User: This nanobody is designed against a bacterial DUF2203 family protein.

Target: MSDFQEKKYSIKEAEALIPGLKKDFEEIVELKKKLDDIGFDIVYGTFREGCSPNGTGSLPQDFLDFCGIIENNFHKVGILLRSLDEGIVDFPAKRGKDDVFITWIYPESKINYWYFPEEGYQEKKSIVDF

Starting design: QVQLVESGGGSVQAGGSLRLSCAASGQEVYLAMMGWFRQAPGKEREGVAALRTLSGLTYYADSVKGRFTVSLDNAKNTVYLQMNSLKPEDTALYYCAAIRNVLVPTFRESDMDYWGQGTQVTVSA

Backbone model:
Amino acid sequence: MSDFQEKKYSIKEAEALIPGLKKDFEEIVELKKKLDDIGFDIVYGTFREGCSPNGTGSLPQDFLDFCGIIENNFHKVGILLRSLDEGIVDFPAKRGKDDVFITWIYPESKINYWYFPEEGYQEKKSIVDF
Amino acid sequence: QVQLVESGGGSVQAGGSLRLSCAASGQEVYLAMMGWFRQAPGKEREGVAALRTLSGLTYYADSVKGRFTVSLDNAKNTVYLQMNSLKPEDTALYYCAAIRNVLVPTFRESDMDYWGQGTQVTVSA
Repeated sequence: MSDFQEKKYSIKEAEALIPGLKKDFEEIVELKKKLDDIGFDIVYGTFREGCSPNGTGSLPQDFLDFCGIIENNFHKVGILLRSLDEGIVDFPAKRGKDDVFITWIYPESKINYWYFPEEGYQEKKSIVDF
Repeated sequence: QVQLVESGGGSVQAGGSLRLSCAASGQEVYLAMMGWFRQAPGKEREGVAALRTLSGLTYYADSVKGRFTVSLDNAKNTVYLQMNSLKPEDTALYYCAAIRNVLVPTFRESDMDYWGQGTQVTVSA
């Protein structure tokens, strides 16, 4: 399996990051909106057909900024942005001996869910049962 | 479209070293993550090492951690895999692979957008 070791978070550690993550999430949503407006596809990292200025395909600064926030503020610190559209953010965690995800959903103020990676997000459980 | 070309494979005795290269050409799109998979005969292809191209964050399989180093030469759009202290169990076809989408959080086979043709590494006892 290609999964590599990641930092593990406690609920308390993850919740301490929420205020900063909310600001980061709002910035990446705004950057995505700007990129959508000029026809730049963030999934493929390229302009849609007919949208490139002068046909060069040069990467817009807004895209580089978008990627920078995703990589430096989420992935580099072991935080997984699972869905930009639904605002789903996963933190690798331990529940006893088990590797799990604890999940923050923008714009909630606390971590309310956890799930086993093998069962998937749709099988998330209340954090009360953690 | 992006083309990934591996080189540097070969045969070596256990304890030896090899350096794989993967040059990305025709690249007019952002590659968010680049890295290496390997497949031994009769086994599933497994991730070996990867890096995120912008941040430089690296990832390693437990079986290679401390022995292999992945790196990127930004000027040449080339990712390297330095393989030290090689063991017979490292014998495999090694594939370069890449992901375009920065939102993909992990280096999983099903998420790869581009694959190289593979280069054989053979480690004799």

How does it sit?

Model: All structures and binding effects here are computed, not measured. The binder's Tyr30, Leu54, Val102 and Leu103 cover a hydrophobic helical patch formed by target Phe63, Phe66, Cys67 and Ile70. Binder Arg52 and Ser55 hydrogen-bond to target His75 and Glu71, respectively, while binder Tyr59 rests on target Phe4.

User: In CDR3, Val102 touches target Phe66, Cys67 and Ile70. What does V102L do?

Model: It is expected to reduce affinity. Leucine keeps those partners and adds target Glu71, while binder Leu103 leaves target Phe66. The longer side chain may crowd this spot.

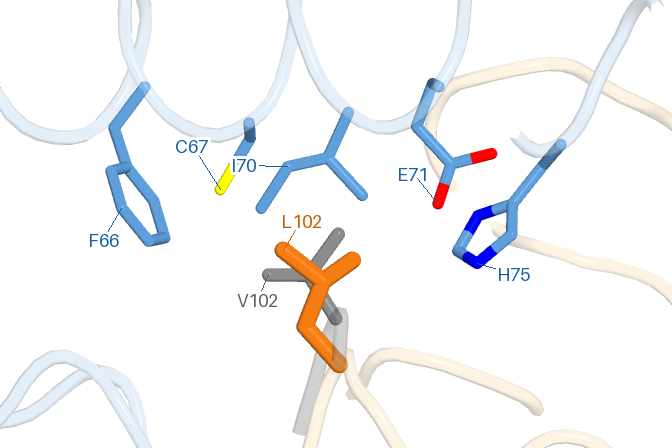
V102L beside target Phe66, Cys67 and Ile70, with the old side chain gray, the new orange and target residues blue. These views use one predicted model apiece and draw its polar contacts as dashes; a bond that most other predictions lack is treated as absent in the text.

User: Binder Asn101 contacts target Val43, and binder Val104 grazes target His75. What about N101Y+V104L?

Model: The prediction is essentially unchanged. Tyr101 still meets target Val43, and Leu104 finds no lasting partner, so the added bulk seems to go unused.

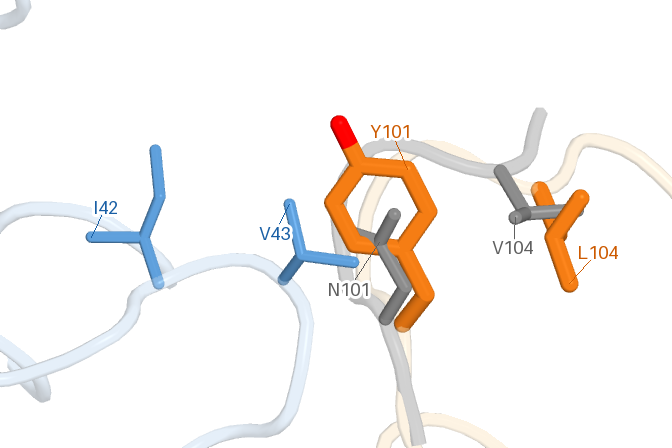
N101Y+V104L with target Ile42 and Val43.

User: And Y30L+T106D? In CDR1, Tyr30 lies against target Leu59, Phe63 and Cys67; binder Thr106 brushes target Asp3.

Model: This mutant is about level with the incumbent, still the starting design. Leu30 retains only target Phe63, and Asp106 makes no stable contact. The contacts don't explain why the lost packing is tolerated.

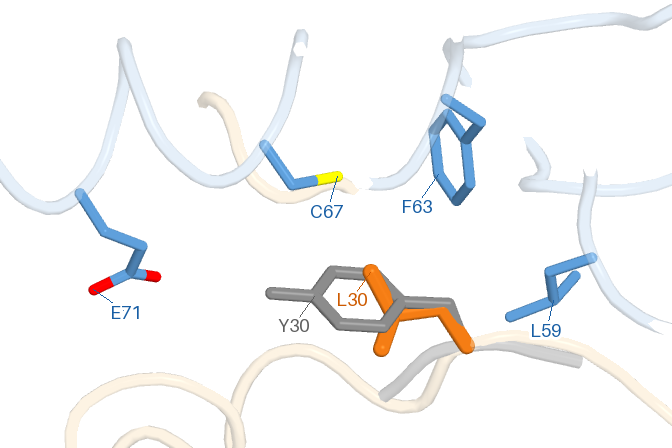
Y30L with target Leu59, Phe63 and Cys67.

User: In CDR2, Ser55 hydrogen-bonds to target Glu71. How does S55R fare?

Model: The calculation is indifferent. Arginine only skims target Leu64, Gly68, Glu71 and Asn72. Perhaps loose charge attraction offsets the missing hydrogen bond.

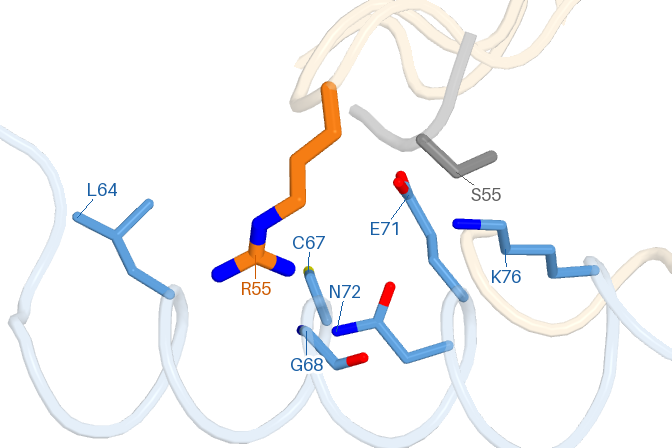
S55R with target Leu64, Gly68, Glu71 and Asn72.

User: Binder Arg52 lies along target Glu71 and His75, hydrogen-bonding to the latter. What follows from R52N?

Model: The predicted effect is negative. Asn52 hydrogen-bonds to target Glu71, but binder Ser55 loses its own bond there. Asparagine is probably too short to reach target His75 as well.

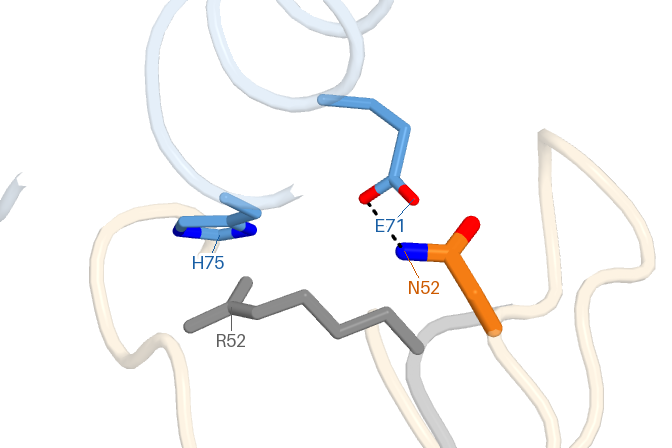
R52N with target Glu71 and His75.

User: R52H+L103P changes that arginine together with binder Leu103, which contacts target Phe66 and Ile70. The result?

Model: It is strongly disfavored by the calculation, and no reliable pose emerges. Histidine's shorter reach or proline's constraint on CDR3 could be responsible.

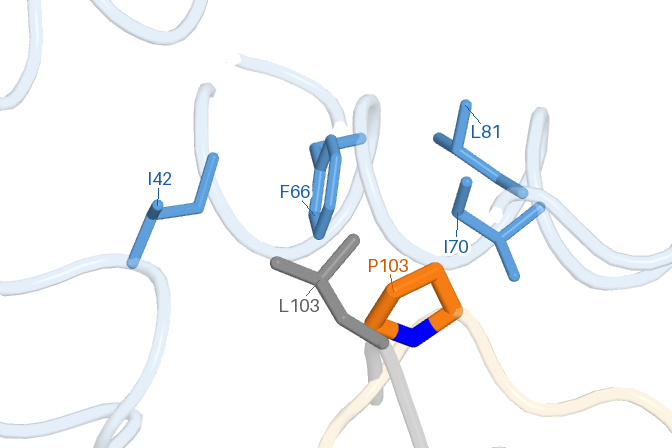
L103P with target Ile42, Phe66, Ile70 and Leu81.

User: What if that leucine, against target Phe66 and Ile70, changes alone, as L103S?

Model: Predicted affinity holds about steady. Serine only brushes target Ile70 and His75, suggesting that leucine's packing is dispensable.

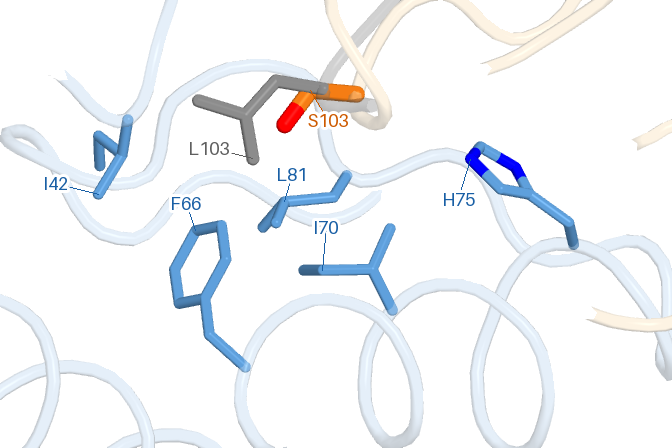
L103S with target Phe66, Ile70 and His75.

User: Y59L+L103D alters the same leucine and binder Tyr59, which rests on target Phe4. What happens?

Model: The mutant underperforms badly in silico, with no dependable pose. A carboxylate near hydrophobic target residues may be costly, as may losing the aromatic ring; the pair doesn't separate these.

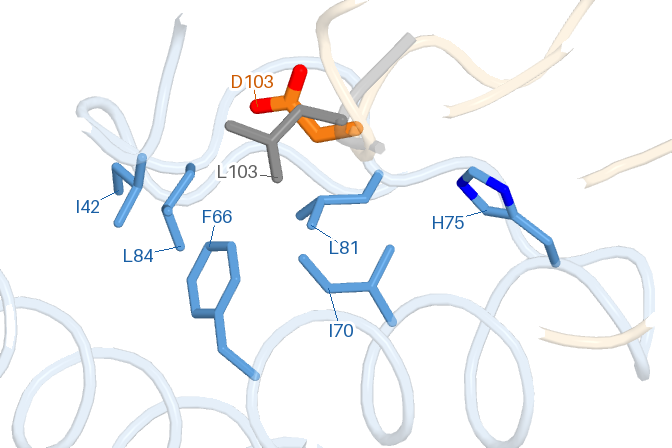
L103D with target Ile42, Phe66, Ile70 and Leu81.

User: Binder Leu54 touches target Cys67, and binder Val104 grazes target His75. How about L54P+V104H?

Model: The pair is disfavored by the calculation. Pro54 meets target Leu64 and Cys67, while His104 stays marginal. Binder Val102 trades target Phe66 and Cys67 for Val43 and Phe63, and binder Tyr30 leaves Cys67, suggesting a poorer fit on the helix.

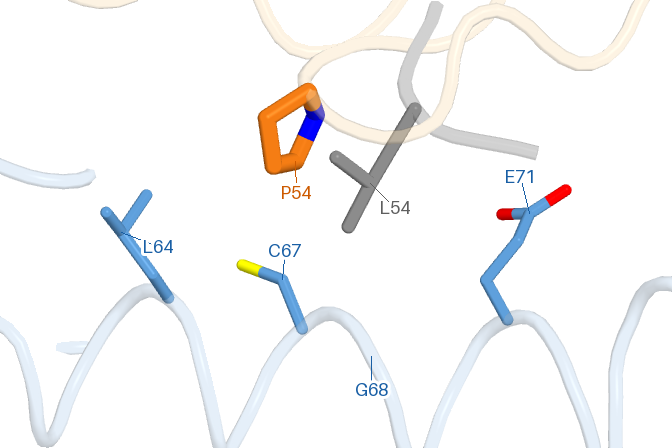
L54P with target Leu64 and Cys67.

User: In CDR3, Pro105 sits on Leu80 of a target strand. What does P105Y do?

Model: It is expected to enhance affinity, and this mutant becomes the incumbent. Tyr105 keeps target Leu80, though binder Leu103 loses target Phe66. The contacts alone don't explain the gain; a broader ring or freer backbone may help.

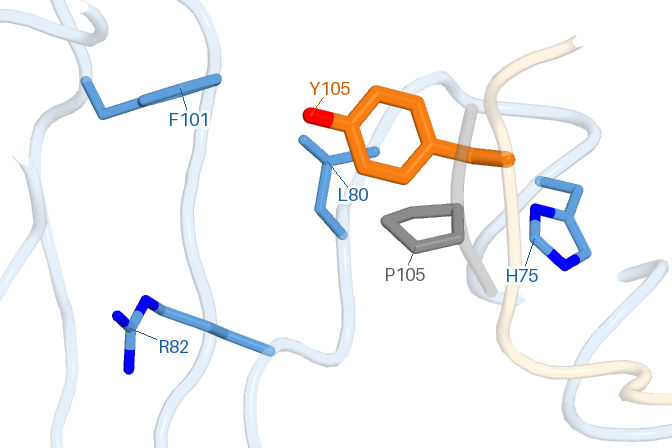
P105Y with target His75, Leu80 and Arg82.

User: Binder Leu54 now contacts target Cys67 and Glu71, and binder Leu57 contacts target His75 and Lys76. And L54A+L57F?

Model: The predicted effect is strongly negative. Ala54 scarcely reaches target Glu71, and Phe57 only grazes target Phe4. CDR2 probably suffers from losing helix packing at both positions.

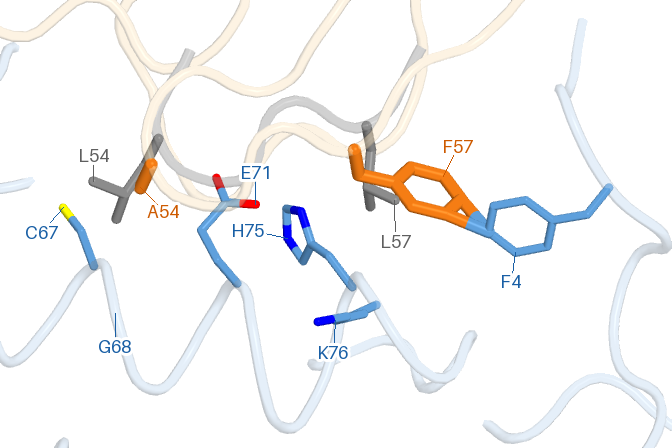
L54A+L57F with target Phe4, Cys67, Glu71, His75 and Lys76.

User: Binder Met33 touches target Phe4, with binder Leu54 still on target Cys67 and Glu71. What about M33A+L54F?

Model: It outperforms the incumbent in silico, so both replacements are carried forward with P105Y. Phe54 adds target Gly68 to leucine's partners. Ala33 hardly meets target Phe4, but binder Ala50, Arg52 and Leu57 now close around that ring. Alanine may make room for it while Phe54 covers the flat surface at glycine, though neither replacement is tried alone.

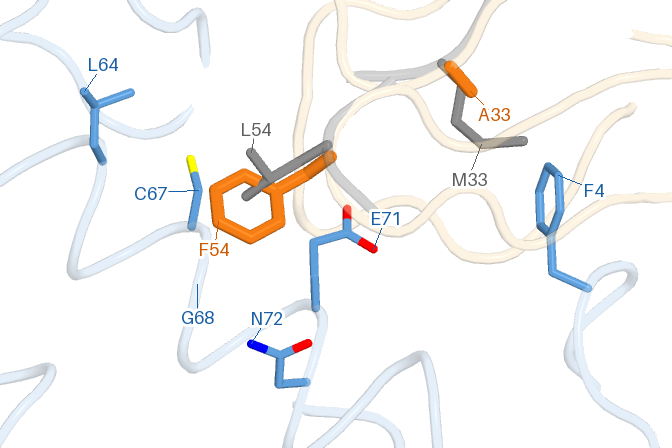
M33A+L54F with target Phe4, Cys67, Gly68 and Glu71.

User: With Phe54 spanning target Cys67, Gly68 and Glu71, how does F54M compare?

Model: It roughly ties in the calculation, and phenylalanine stays. Methionine keeps target Cys67 and Glu71, so the Gly68 contact appears optional.

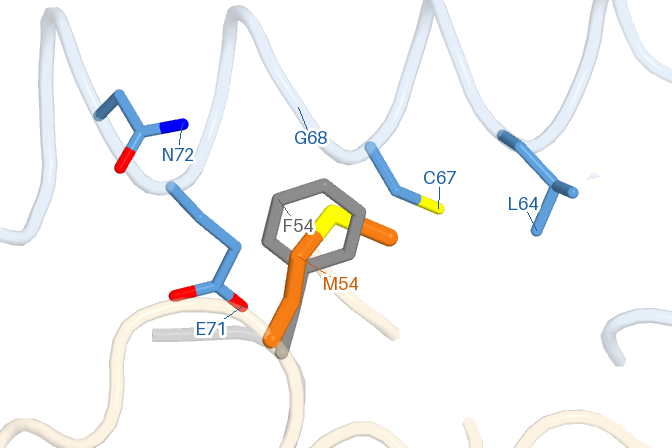
F54M with target Cys67, Gly68 and Glu71.

User: Binder Leu51 skims target Phe4. Binder Phe107 lies against that ring and makes a backbone hydrogen bond to target Asp3. What of L51P+F107I?

Model: It is expected to reduce affinity sharply, and its placement is uncertain. Proline might distort the start of CDR2, or isoleucine might cradle target Phe4 poorly.

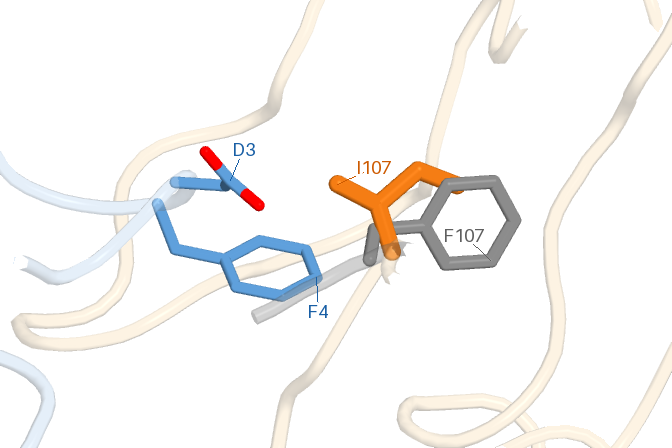
F107I, laid onto the earlier design's pose, with target Asp3 and Phe4.

User: Binder Arg52 now touches target Phe4, forms a salt bridge with Glu71 and hydrogen-bonds to His75. What does R52K do?

Model: It underperforms in silico. Lysine preserves those interactions, but other contacts shift, including loss of binder Val102's backbone bond to target His75. The cause is unclear; arginine's flat guanidinium group may organize this region better.

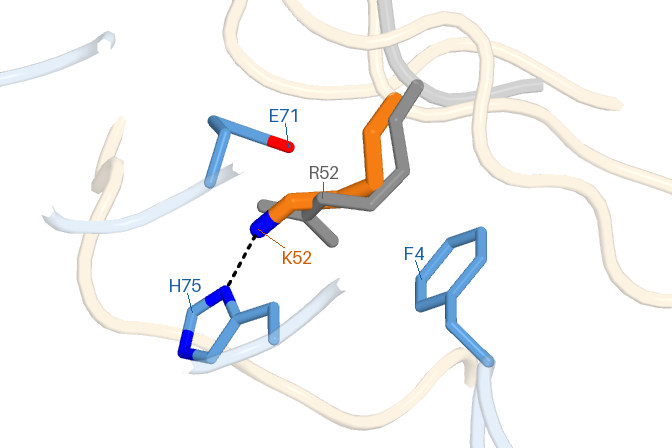
R52K with target Phe4, Glu71 and His75.

User: And R52Q, starting from the same contacts with target Phe4, Glu71 and His75?

Model: It is heavily disfavored by the calculation. Glutamine keeps target Phe4 and the His75 hydrogen bond but loses Glu71. Alongside lysine's smaller penalty, this suggests that both charge and shape matter.

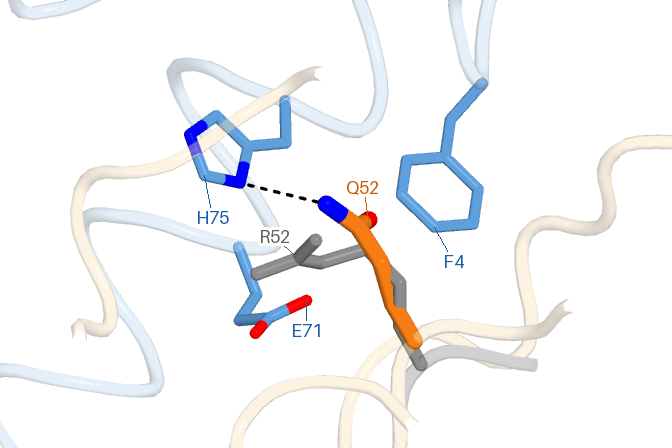
R52Q with target Phe4, Glu71 and His75.

User: Which design is best overall?

Model: M33A+L54F+P105Y, which is expected to enhance affinity greatly over the start and has a confidently predicted interface.

Final design: QVQLVESGGGSVQAGGSLRLSCAASGQEVYLAAMGWFRQAPGKEREGVAALRTFSGLTYYADSVKGRFTVSLDNAKNTVYLQMNSLKPEDTALYYCAAIRNVLVYTFRESDMDYWGQGTQVTVSA

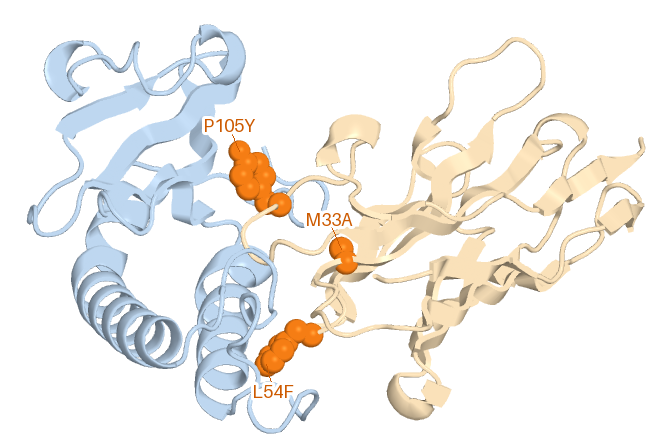
The final complex, target pale blue and binder pale orange, with M33A+L54F+P105Y as orange spheres.

User: What does this target want from a binder?

Model: The predictions favor arginine at binder position 52, linking target Phe4, Glu71 and His75. Against the helical patch around target Cys67, they favor a large hydrophobic residue at binder position 54, phenylalanine or methionine, and compact valine at 102.

At the target's N-terminus, they favor enclosing Phe4 with binder Ala50, Arg52, Leu57, Tyr59 and Phe107, as seen when small Ala33 accompanies Phe54. Binder Arg108 pairs with target Asp3. Tyrosine is preferred to proline at binder position 105; in the final model it touches target Met1, Ser2 and Leu80 and hydrogen-bonds to Arg82.

Binder positions 30, 55, 101, 103, 104 and 106 tolerate some change. The predictions argue against replacing Arg52 or lengthening Val102 to leucine. They also discourage shrinking residue 54, proline at 51, 54 or 103, and aspartate at 103, although that evidence comes only from paired replacements.